Designing a minibinder against a clostridial biotin-requiring enzyme

A lysine flanked by two methionines sits in a loop of our target, a biotin-requiring enzyme from Clostridia, or possibly one domain of it. In this protein family, that motif is the usual attachment point for biotin.

The target sequence is: MEVKARIPGKVISLSVKEGDTVKTRALLAVMEAMKMEQPVASPVDGVVKKINVNVGDKVKSGDVLMSIE

The starting binder, with 84 residues and three helices, is: STPEQVELIRELIFLRGNIRRHLANGRVTLAEAEEFLSNFRLKHAQLRRRVRRNGSDSAEILRLFRQARRAVRALERRVARMRQ

The predicted pose of the binder on its target:
Amino acid sequence: MEVKARIPGKVISLSVKEGDTVKTRALLAVMEAMKMEQPVASPVDGVVKKINVNVGDKVKSGDVLMSIE
Amino acid sequence: STPEQVELIRELIFLRGNIRRHLANGRVTLAEAEEFLSNFRLKHAQLRRRVRRNGSDSAEILRLFRQARRAVRALERRVARMRQ
Repeated sequence: MEVKARIPGKVISLSVKEGDTVKTRALLAVMEAMKMEQPVASPVDGVVKKINVNVGDKVKSGDVLMSIE
Repeated sequence: STPEQVELIRELIFLRGNIRRHLANGRVTLAEAEEFLSNFRLKHAQLRRRVRRNGSDSAEILRLFRQARRAVRALERRVARMRQ
């Protein structure tokens, strides 16, 4: 499952690495948008397959942040 | 919970936290407080629509939404006092 950015913003932290097992609701990343912190949460249980972004990256709505398998 | 409800729960917790951190900050100017309030109101309105679509059957989501609403109201009162 691809986890996408809902709105444009900047990645300010990553809480997971490729190969990590995550549960539904796990915090994956934090973004900044609208001058506030925005969460990126796992919609599913699984393993982080690929992380497509780095801390500091600017992203647009719909950009894939990572995939969970 | 559905993926939409999972996302909503995290968004509501973060909105409440963002507002509470702002309220704890005693060094904001009126102009800064007004800008933050505008942004928080916008986010709150966006989340209200999503709660109506995806969260009206979840006691957890409704409780979190009420908590976020109360935090917005507290910031509104602070701004109103600063204007006096």

All the structures and outcomes here come from computation, and none from experiment. Each mutant makes one change to the template, meaning the best design so far, and is compared with it. The positions being changed always belong to the binder.

Q: The first mutant changes E to Q at position 7, in helix 1, where the glutamate forms a salt bridge with target R6. Is that positive, negative or null for affinity?

A: Strongly negative, the prediction says. The mutant cannot be placed reliably on the target. Glutamine has nearly the same shape but no charge, which suggests that the attraction to target R6 matters.

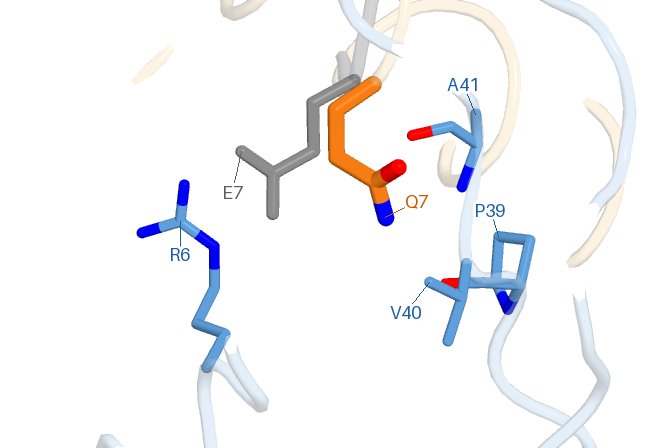
E to Q at binder position 7, with the old side chain in gray, the new one in orange, and target R6, P39, V40 and A41 in blue. In every panel, a dashed line is a polar contact in that particular model; the text follows the consensus of the predictions, so the two can differ.

Q: Binder F14, in helix 1, rests against target L27, V30, E37, Q38 and P39. In which direction does F to L at position 14 push binding?

A: Downward, as modelled, and no dependable binding arrangement emerges. Leucine is still hydrophobic, but it probably cannot cover this patch as a broad, flat ring does.

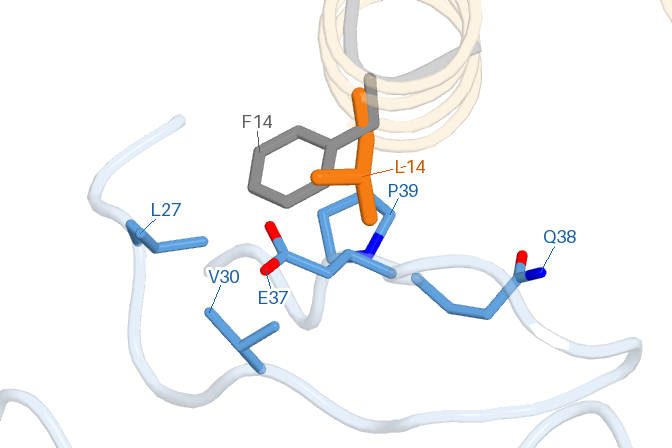
F to L at position 14, with target L27, V30, E37, Q38 and P39.

Q: Binder N18, a turn further along, touches target M36 and E37 and hydrogen bonds to the latter's backbone. Is N to V at position 18 worth synthesizing for tighter binding?

A: No, it is expected to bind far worse, and its placement is uncertain. Valine's side chain cannot hydrogen bond, so a likely anchor on the target strand disappears.

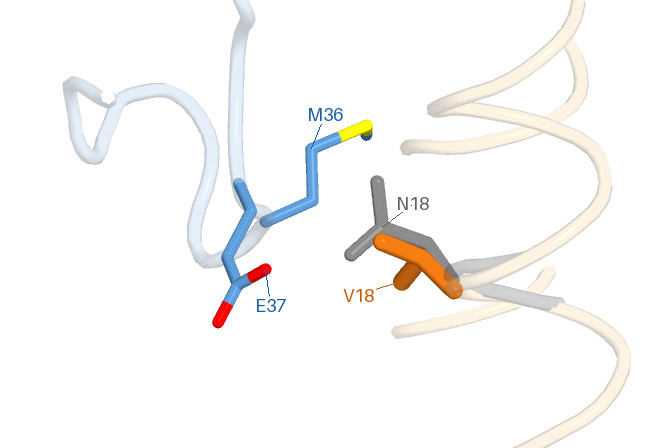
N to V at position 18, with target M36 and E37.

Q: In helix 2, binder F40 leans on target M36. Does F to V at position 40 make a poorer binder than the template?

A: No, it is predicted to be a far better one, and it becomes the template. Valine only grazes target M36, but binder F36 now meets that methionine, and binder N39 settles against target M34. Removing the bulky ring may let helix 2 fit more closely.

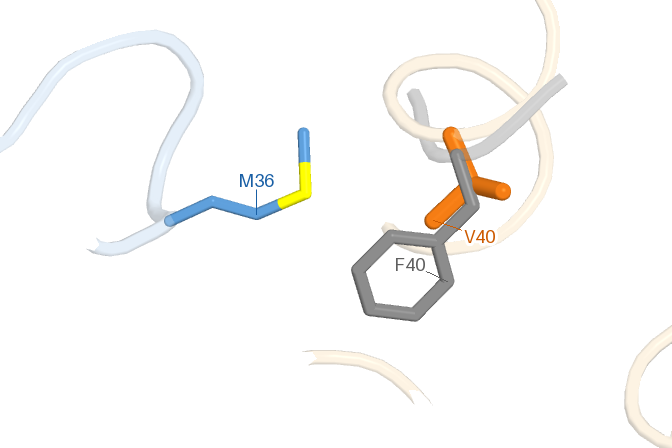
F to V at position 40, beside target M36.

Q: Binder E60, in helix 3, forms a salt bridge with target R25. Is E to D at position 60 likely to reinforce the interaction?

A: No, the modelled interaction is badly undermined. Aspartate makes no lasting target contact. Binder R10 trades target A41 for L27, binder P3 leaves target P43, and binder E11 loses a salt bridge with target R6. The shorter acid probably lacks the necessary reach.

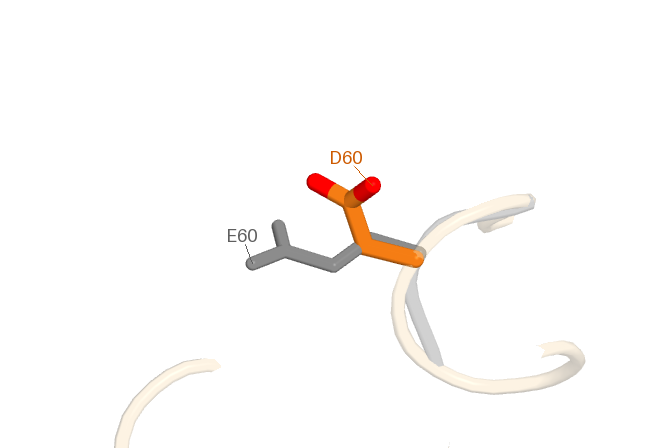
A close view of E to D at position 60.

Q: Binder V6, early in helix 1, nestles among target T24, R25 and P43. True or false: V to L at position 6 loosens binding.

A: True, and the predicted loss is large. Leucine finds no stable contact and the binder shifts. Its P3 and E7 leave target P43 and R6, respectively, for target R25, while its R10 loses target A41. The space seems too tight for a longer side chain.

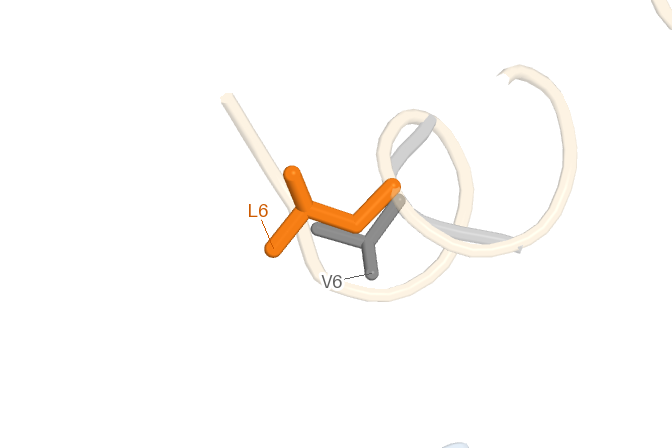
A close view of V to L at position 6.

Q: N to K at position 18 replaces the asparagine that lies against target M36 and bonds to the backbone of target E37. Does that rate as positive, negative or null for affinity?

A: Very negative, by computation, with no trustworthy pose. Lysine can donate hydrogen bonds and might pair with the target's glutamate, but it is probably too long to reproduce asparagine's backbone contact.

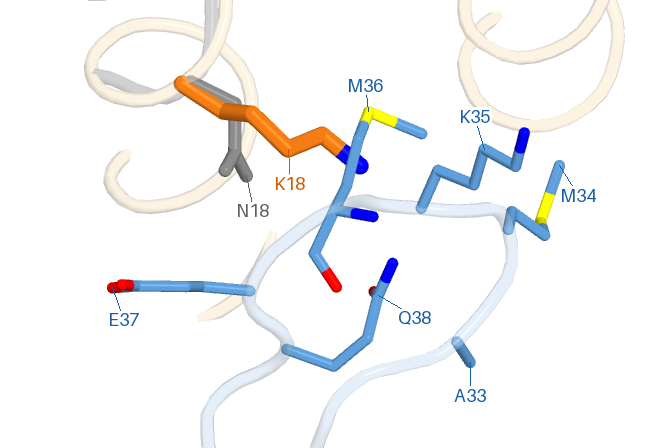
N to K at position 18, with the target stretch from A33 to Q38.

Q: Which way does F to I at position 14 move binding, given that the ring spans target L27, V30 and E37 through P39?

A: Sharply downward in the prediction, which cannot settle on a complex. As with leucine, hydrophobicity alone appears insufficient to replace the aromatic surface.

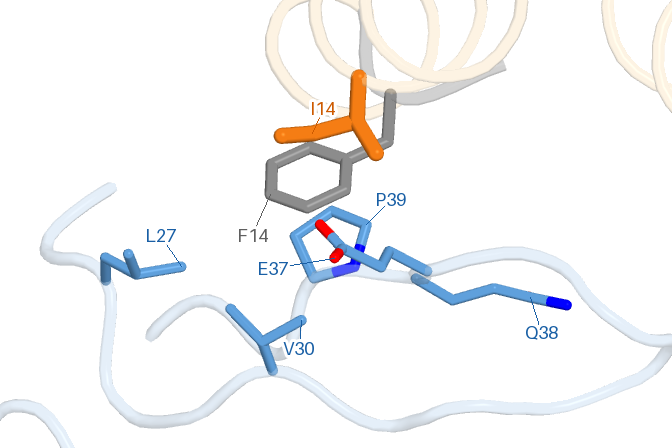
F to I at position 14, facing target L27, V30 and E37 through P39.

Q: F to S at position 14 puts a small polar group in place of that ring on the same target patch. Is this mutant worth making for a tighter grip?

A: No, its computed binding is much worse, and no convincing pose appears. Serine presumably leaves the target's hydrophobic side chains uncovered.

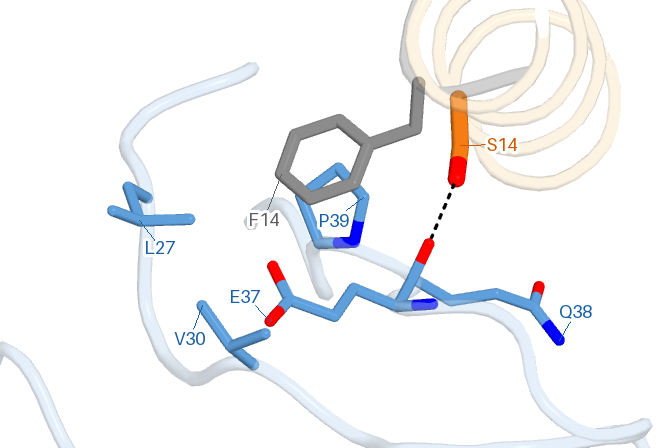
F to S at position 14, facing target L27, V30 and E37 through P39.

Q: N to Y at position 18 swaps the small amide beside target M36 and E37 for an aromatic ring. Is this a poorer binder than the template?

A: Yes, far poorer by prediction, and without a well-defined placement. Tyrosine's hydroxyl sits far from the helix, so, like valine and lysine, it probably cannot supply the close hydrogen bond to the target backbone.

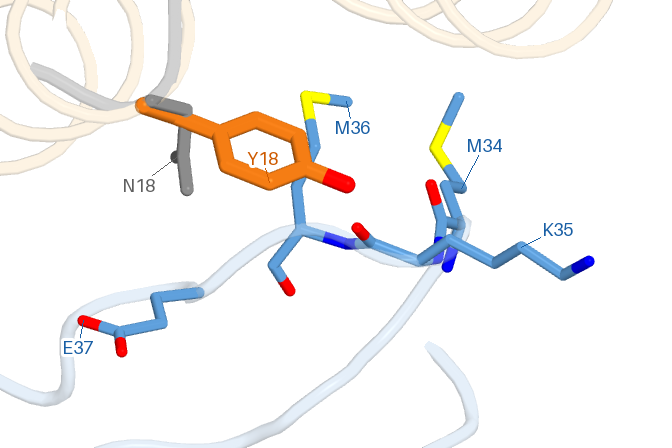
N to Y at position 18, with target M34, K35, M36 and E37.

Q: In the template, E11 of helix 1 pairs with target R6 and touches target P39. Should E to F at position 11 strengthen the interaction?

A: No, it is expected to weaken it greatly. Phenylalanine keeps the contact with target P39 but cannot form the salt bridge. Binder F14 also loses target L27, and binder R50 loses target R6. Charge seems more useful here than hydrophobic bulk.

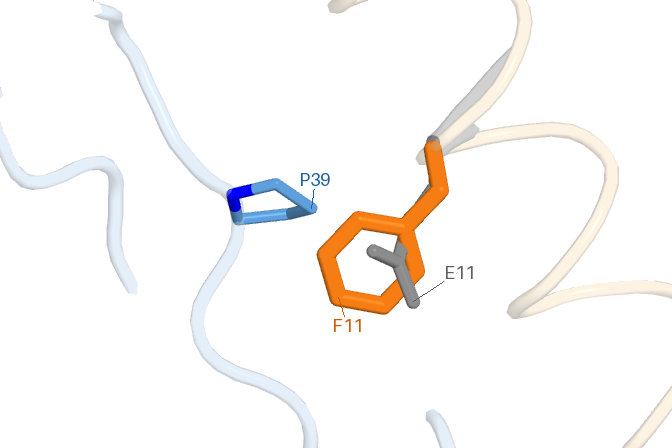
E to F at position 11, beside target P39.

Q: Binder R50, in helix 2, lies against target R6 despite their like charges. True or false: with R to Q at position 50, the mutant binds less tightly than the template.

A: True, according to the model. Glutamine hardly reaches target R6, and binder E11 loses its bridge to that residue, although binder R10 gains target L27. Arginines can stack, and nearby acids may offset their repulsion enough to make the contact worthwhile.

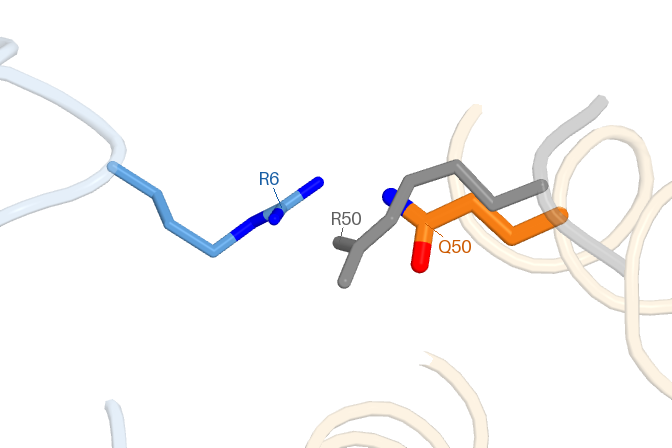
R to Q at position 50, beside target R6.

Q: E to W at position 60 replaces the glutamate paired with target R25 by a large, neutral ring system. Positive, negative or null for affinity?

A: Negative, the calculation suggests. Tryptophan holds no consistent contact. Binder V6 loses target T24 and R25, binder P3 moves from target P43 to R25, and binder E7 pairs with that arginine. Together with the aspartate mutant, this suggests that position 60 needs both charge and reach.

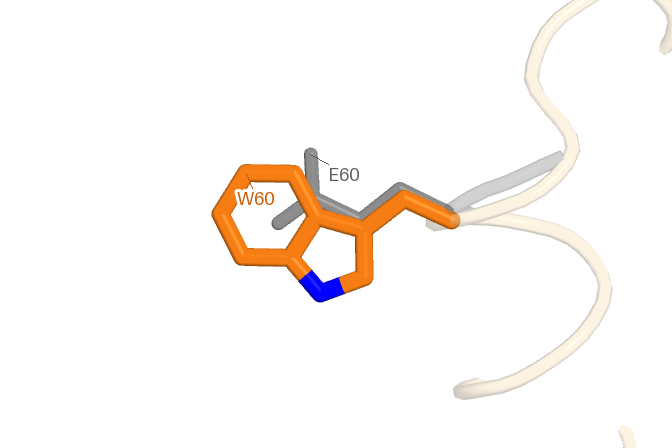
A close view of E to W at position 60.

Q: Binder S1, in the loop before helix 1, hydrogen bonds to target R25. In which direction does S to M at position 1 push binding?

A: Upward, as predicted, and this mutant becomes the template. Methionine gives up the hydrogen bond and lies against target R25, as binder I9 now does too, while binder R10 gains target L27. The carbon stem of the target's arginine may suit a flexible hydrophobic partner.

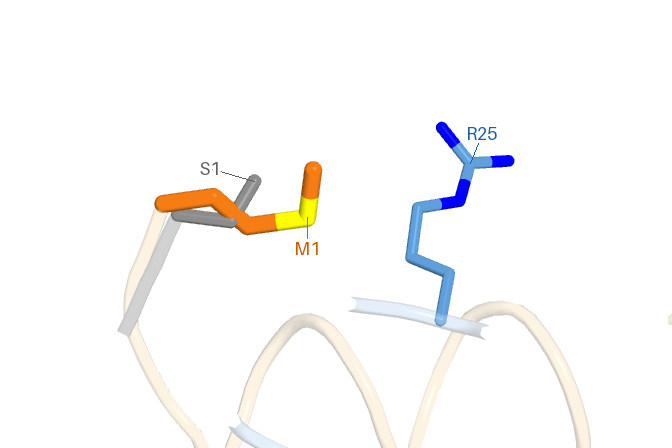
S to M at position 1, beside target R25.

Q: Binder R10, in helix 1, hydrogen bonds to the backbone of target R25 and touches target L27, P39 and A41. Is R to A at position 10 worth synthesizing for tighter binding?

A: Yes, predicted binding improves, and the template takes on this change. Alanine keeps only the contact with target P39, so the contacts do not explain the gain. It may help that alanine favors helices and has no long side chain to immobilize.

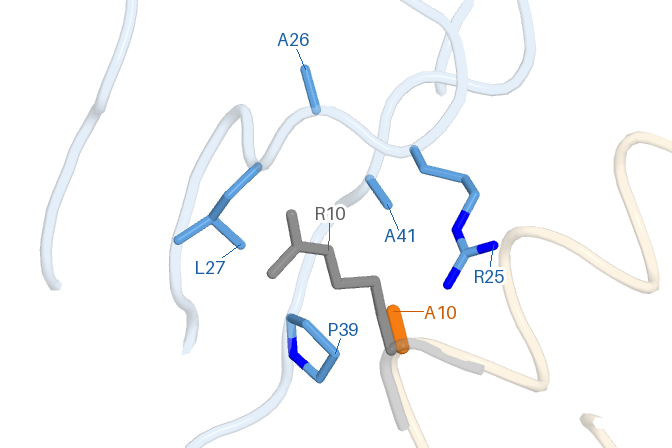
R to A at position 10, with target R25, A26, L27, P39 and A41.

Q: Binder R21, late in helix 1, forms a salt bridge with target E37. Does R to S at position 21 give a poorer binder?

A: No, the two are modelled as about equivalent, so the template stays. Serine has no regular contact with the target. The lost bridge may be worth little, as often happens when water competes for both charges.

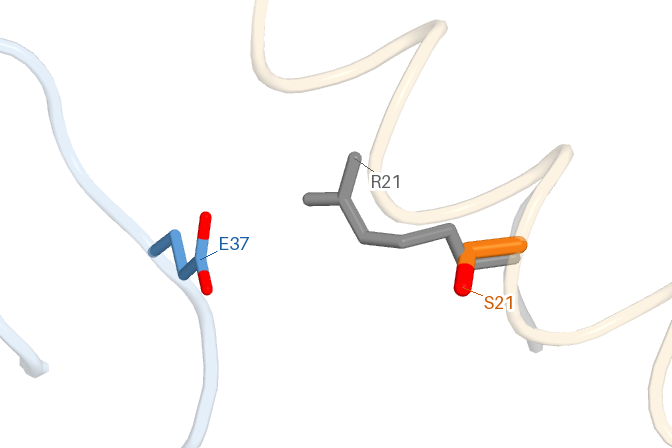
R to S at position 21, with target E37.

Q: Binder S58 sits in a loop and makes no sustained target contact. Is S to N at position 58 likely to reinforce the interaction?

A: No, predicted binding is left about as it is, and the change is not kept. Asparagine also stays off the target, which probably explains the tolerance, although binder M1 loses its contact with target R25.

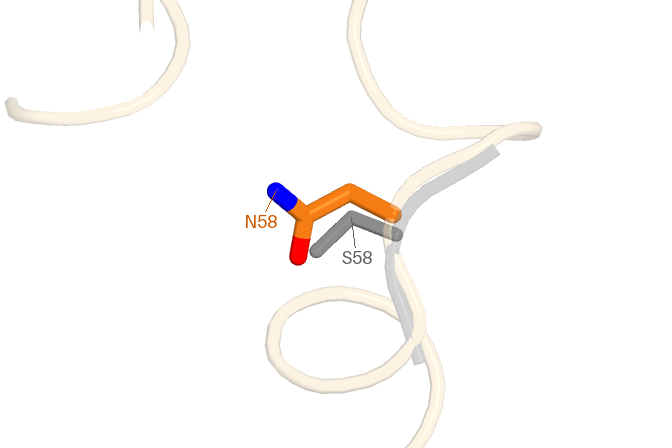
A close view of S to N at position 58.

Q: Binder K43, in helix 2, lies along target M34 and M36 and hydrogen bonds to target Q38. True or false: K to N at position 43 weakens binding.

A: False; computed binding is roughly equal, and the template stands. Asparagine touches both methionines but drops the hydrogen bond. Binder V6 gains target A41, while binder E7 loses its bridge to target R6 and binder N39 its bond to the backbone of target M34. Covering the methionines may be this position's main job, though the contacts leave unclear why those losses cost so little.

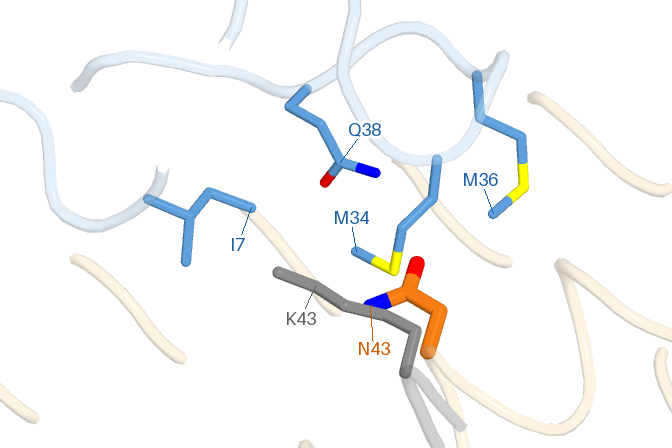
K to N at position 43, with target I7, M34, M36 and Q38.

Q: Binder L42, also in helix 2, rests on target M34. How does L to I at position 42 rate for affinity: positive, negative or null?

A: Null, as far as the prediction can tell, so leucine stays. Isoleucine touches the same methionine, whose flexibility probably accommodates either shape.

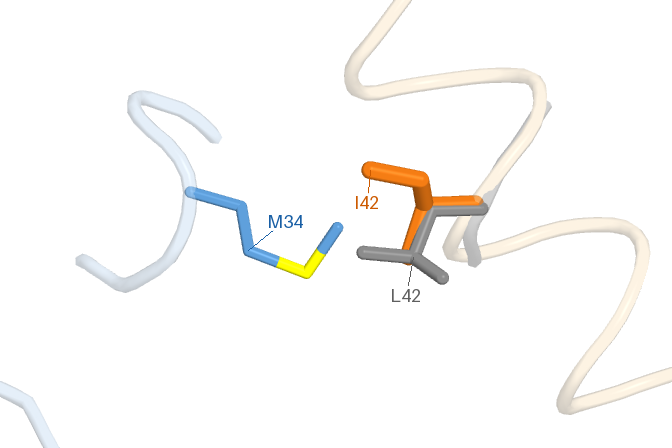
L to I at position 42, beside target M34.

The best design overall carries S to M at position 1, R to A at position 10 and F to V at position 40. It is predicted to bind far better than the start, with a confidently modelled interface.

Its sequence is: MTPEQVELIAELIFLRGNIRRHLANGRVTLAEAEEFLSNVRLKHAQLRRRVRRNGSDSAEILRLFRQARRAVRALERRVARMRQ

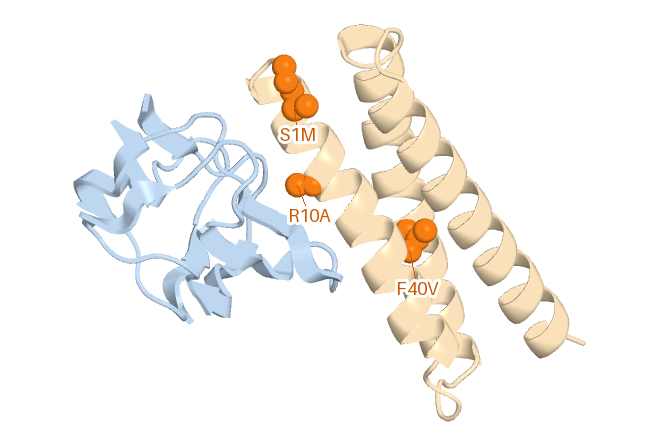
The final complex, with the target in pale blue, the binder in pale orange and the side chains that differ from the start as orange spheres.

So what does this target want? The predictions favor a first helix with phenylalanine at position 14, covering the patch around target L27, V30 and P39, and asparagine at 18, bonding to the backbone of target E37. They favor glutamates at 7 and 11 and arginine at 50 around target R6. Around target R25, they favor glutamate at 60, valine at 6 and methionine at 1.

Smaller residues are preferred at binder positions 10 and 40, where alanine and valine do well, while positions 36, 39, 42 and 43 cover target M34 and M36. Positions 21, 42, 43 and 58 each tolerate the one change tried. The predictions argue against losing the ring at 14, replacing the amide at 18, enlarging the valine at 6, shortening the acid at 60, or neutralizing the charges at 7, 11, 50 and 60.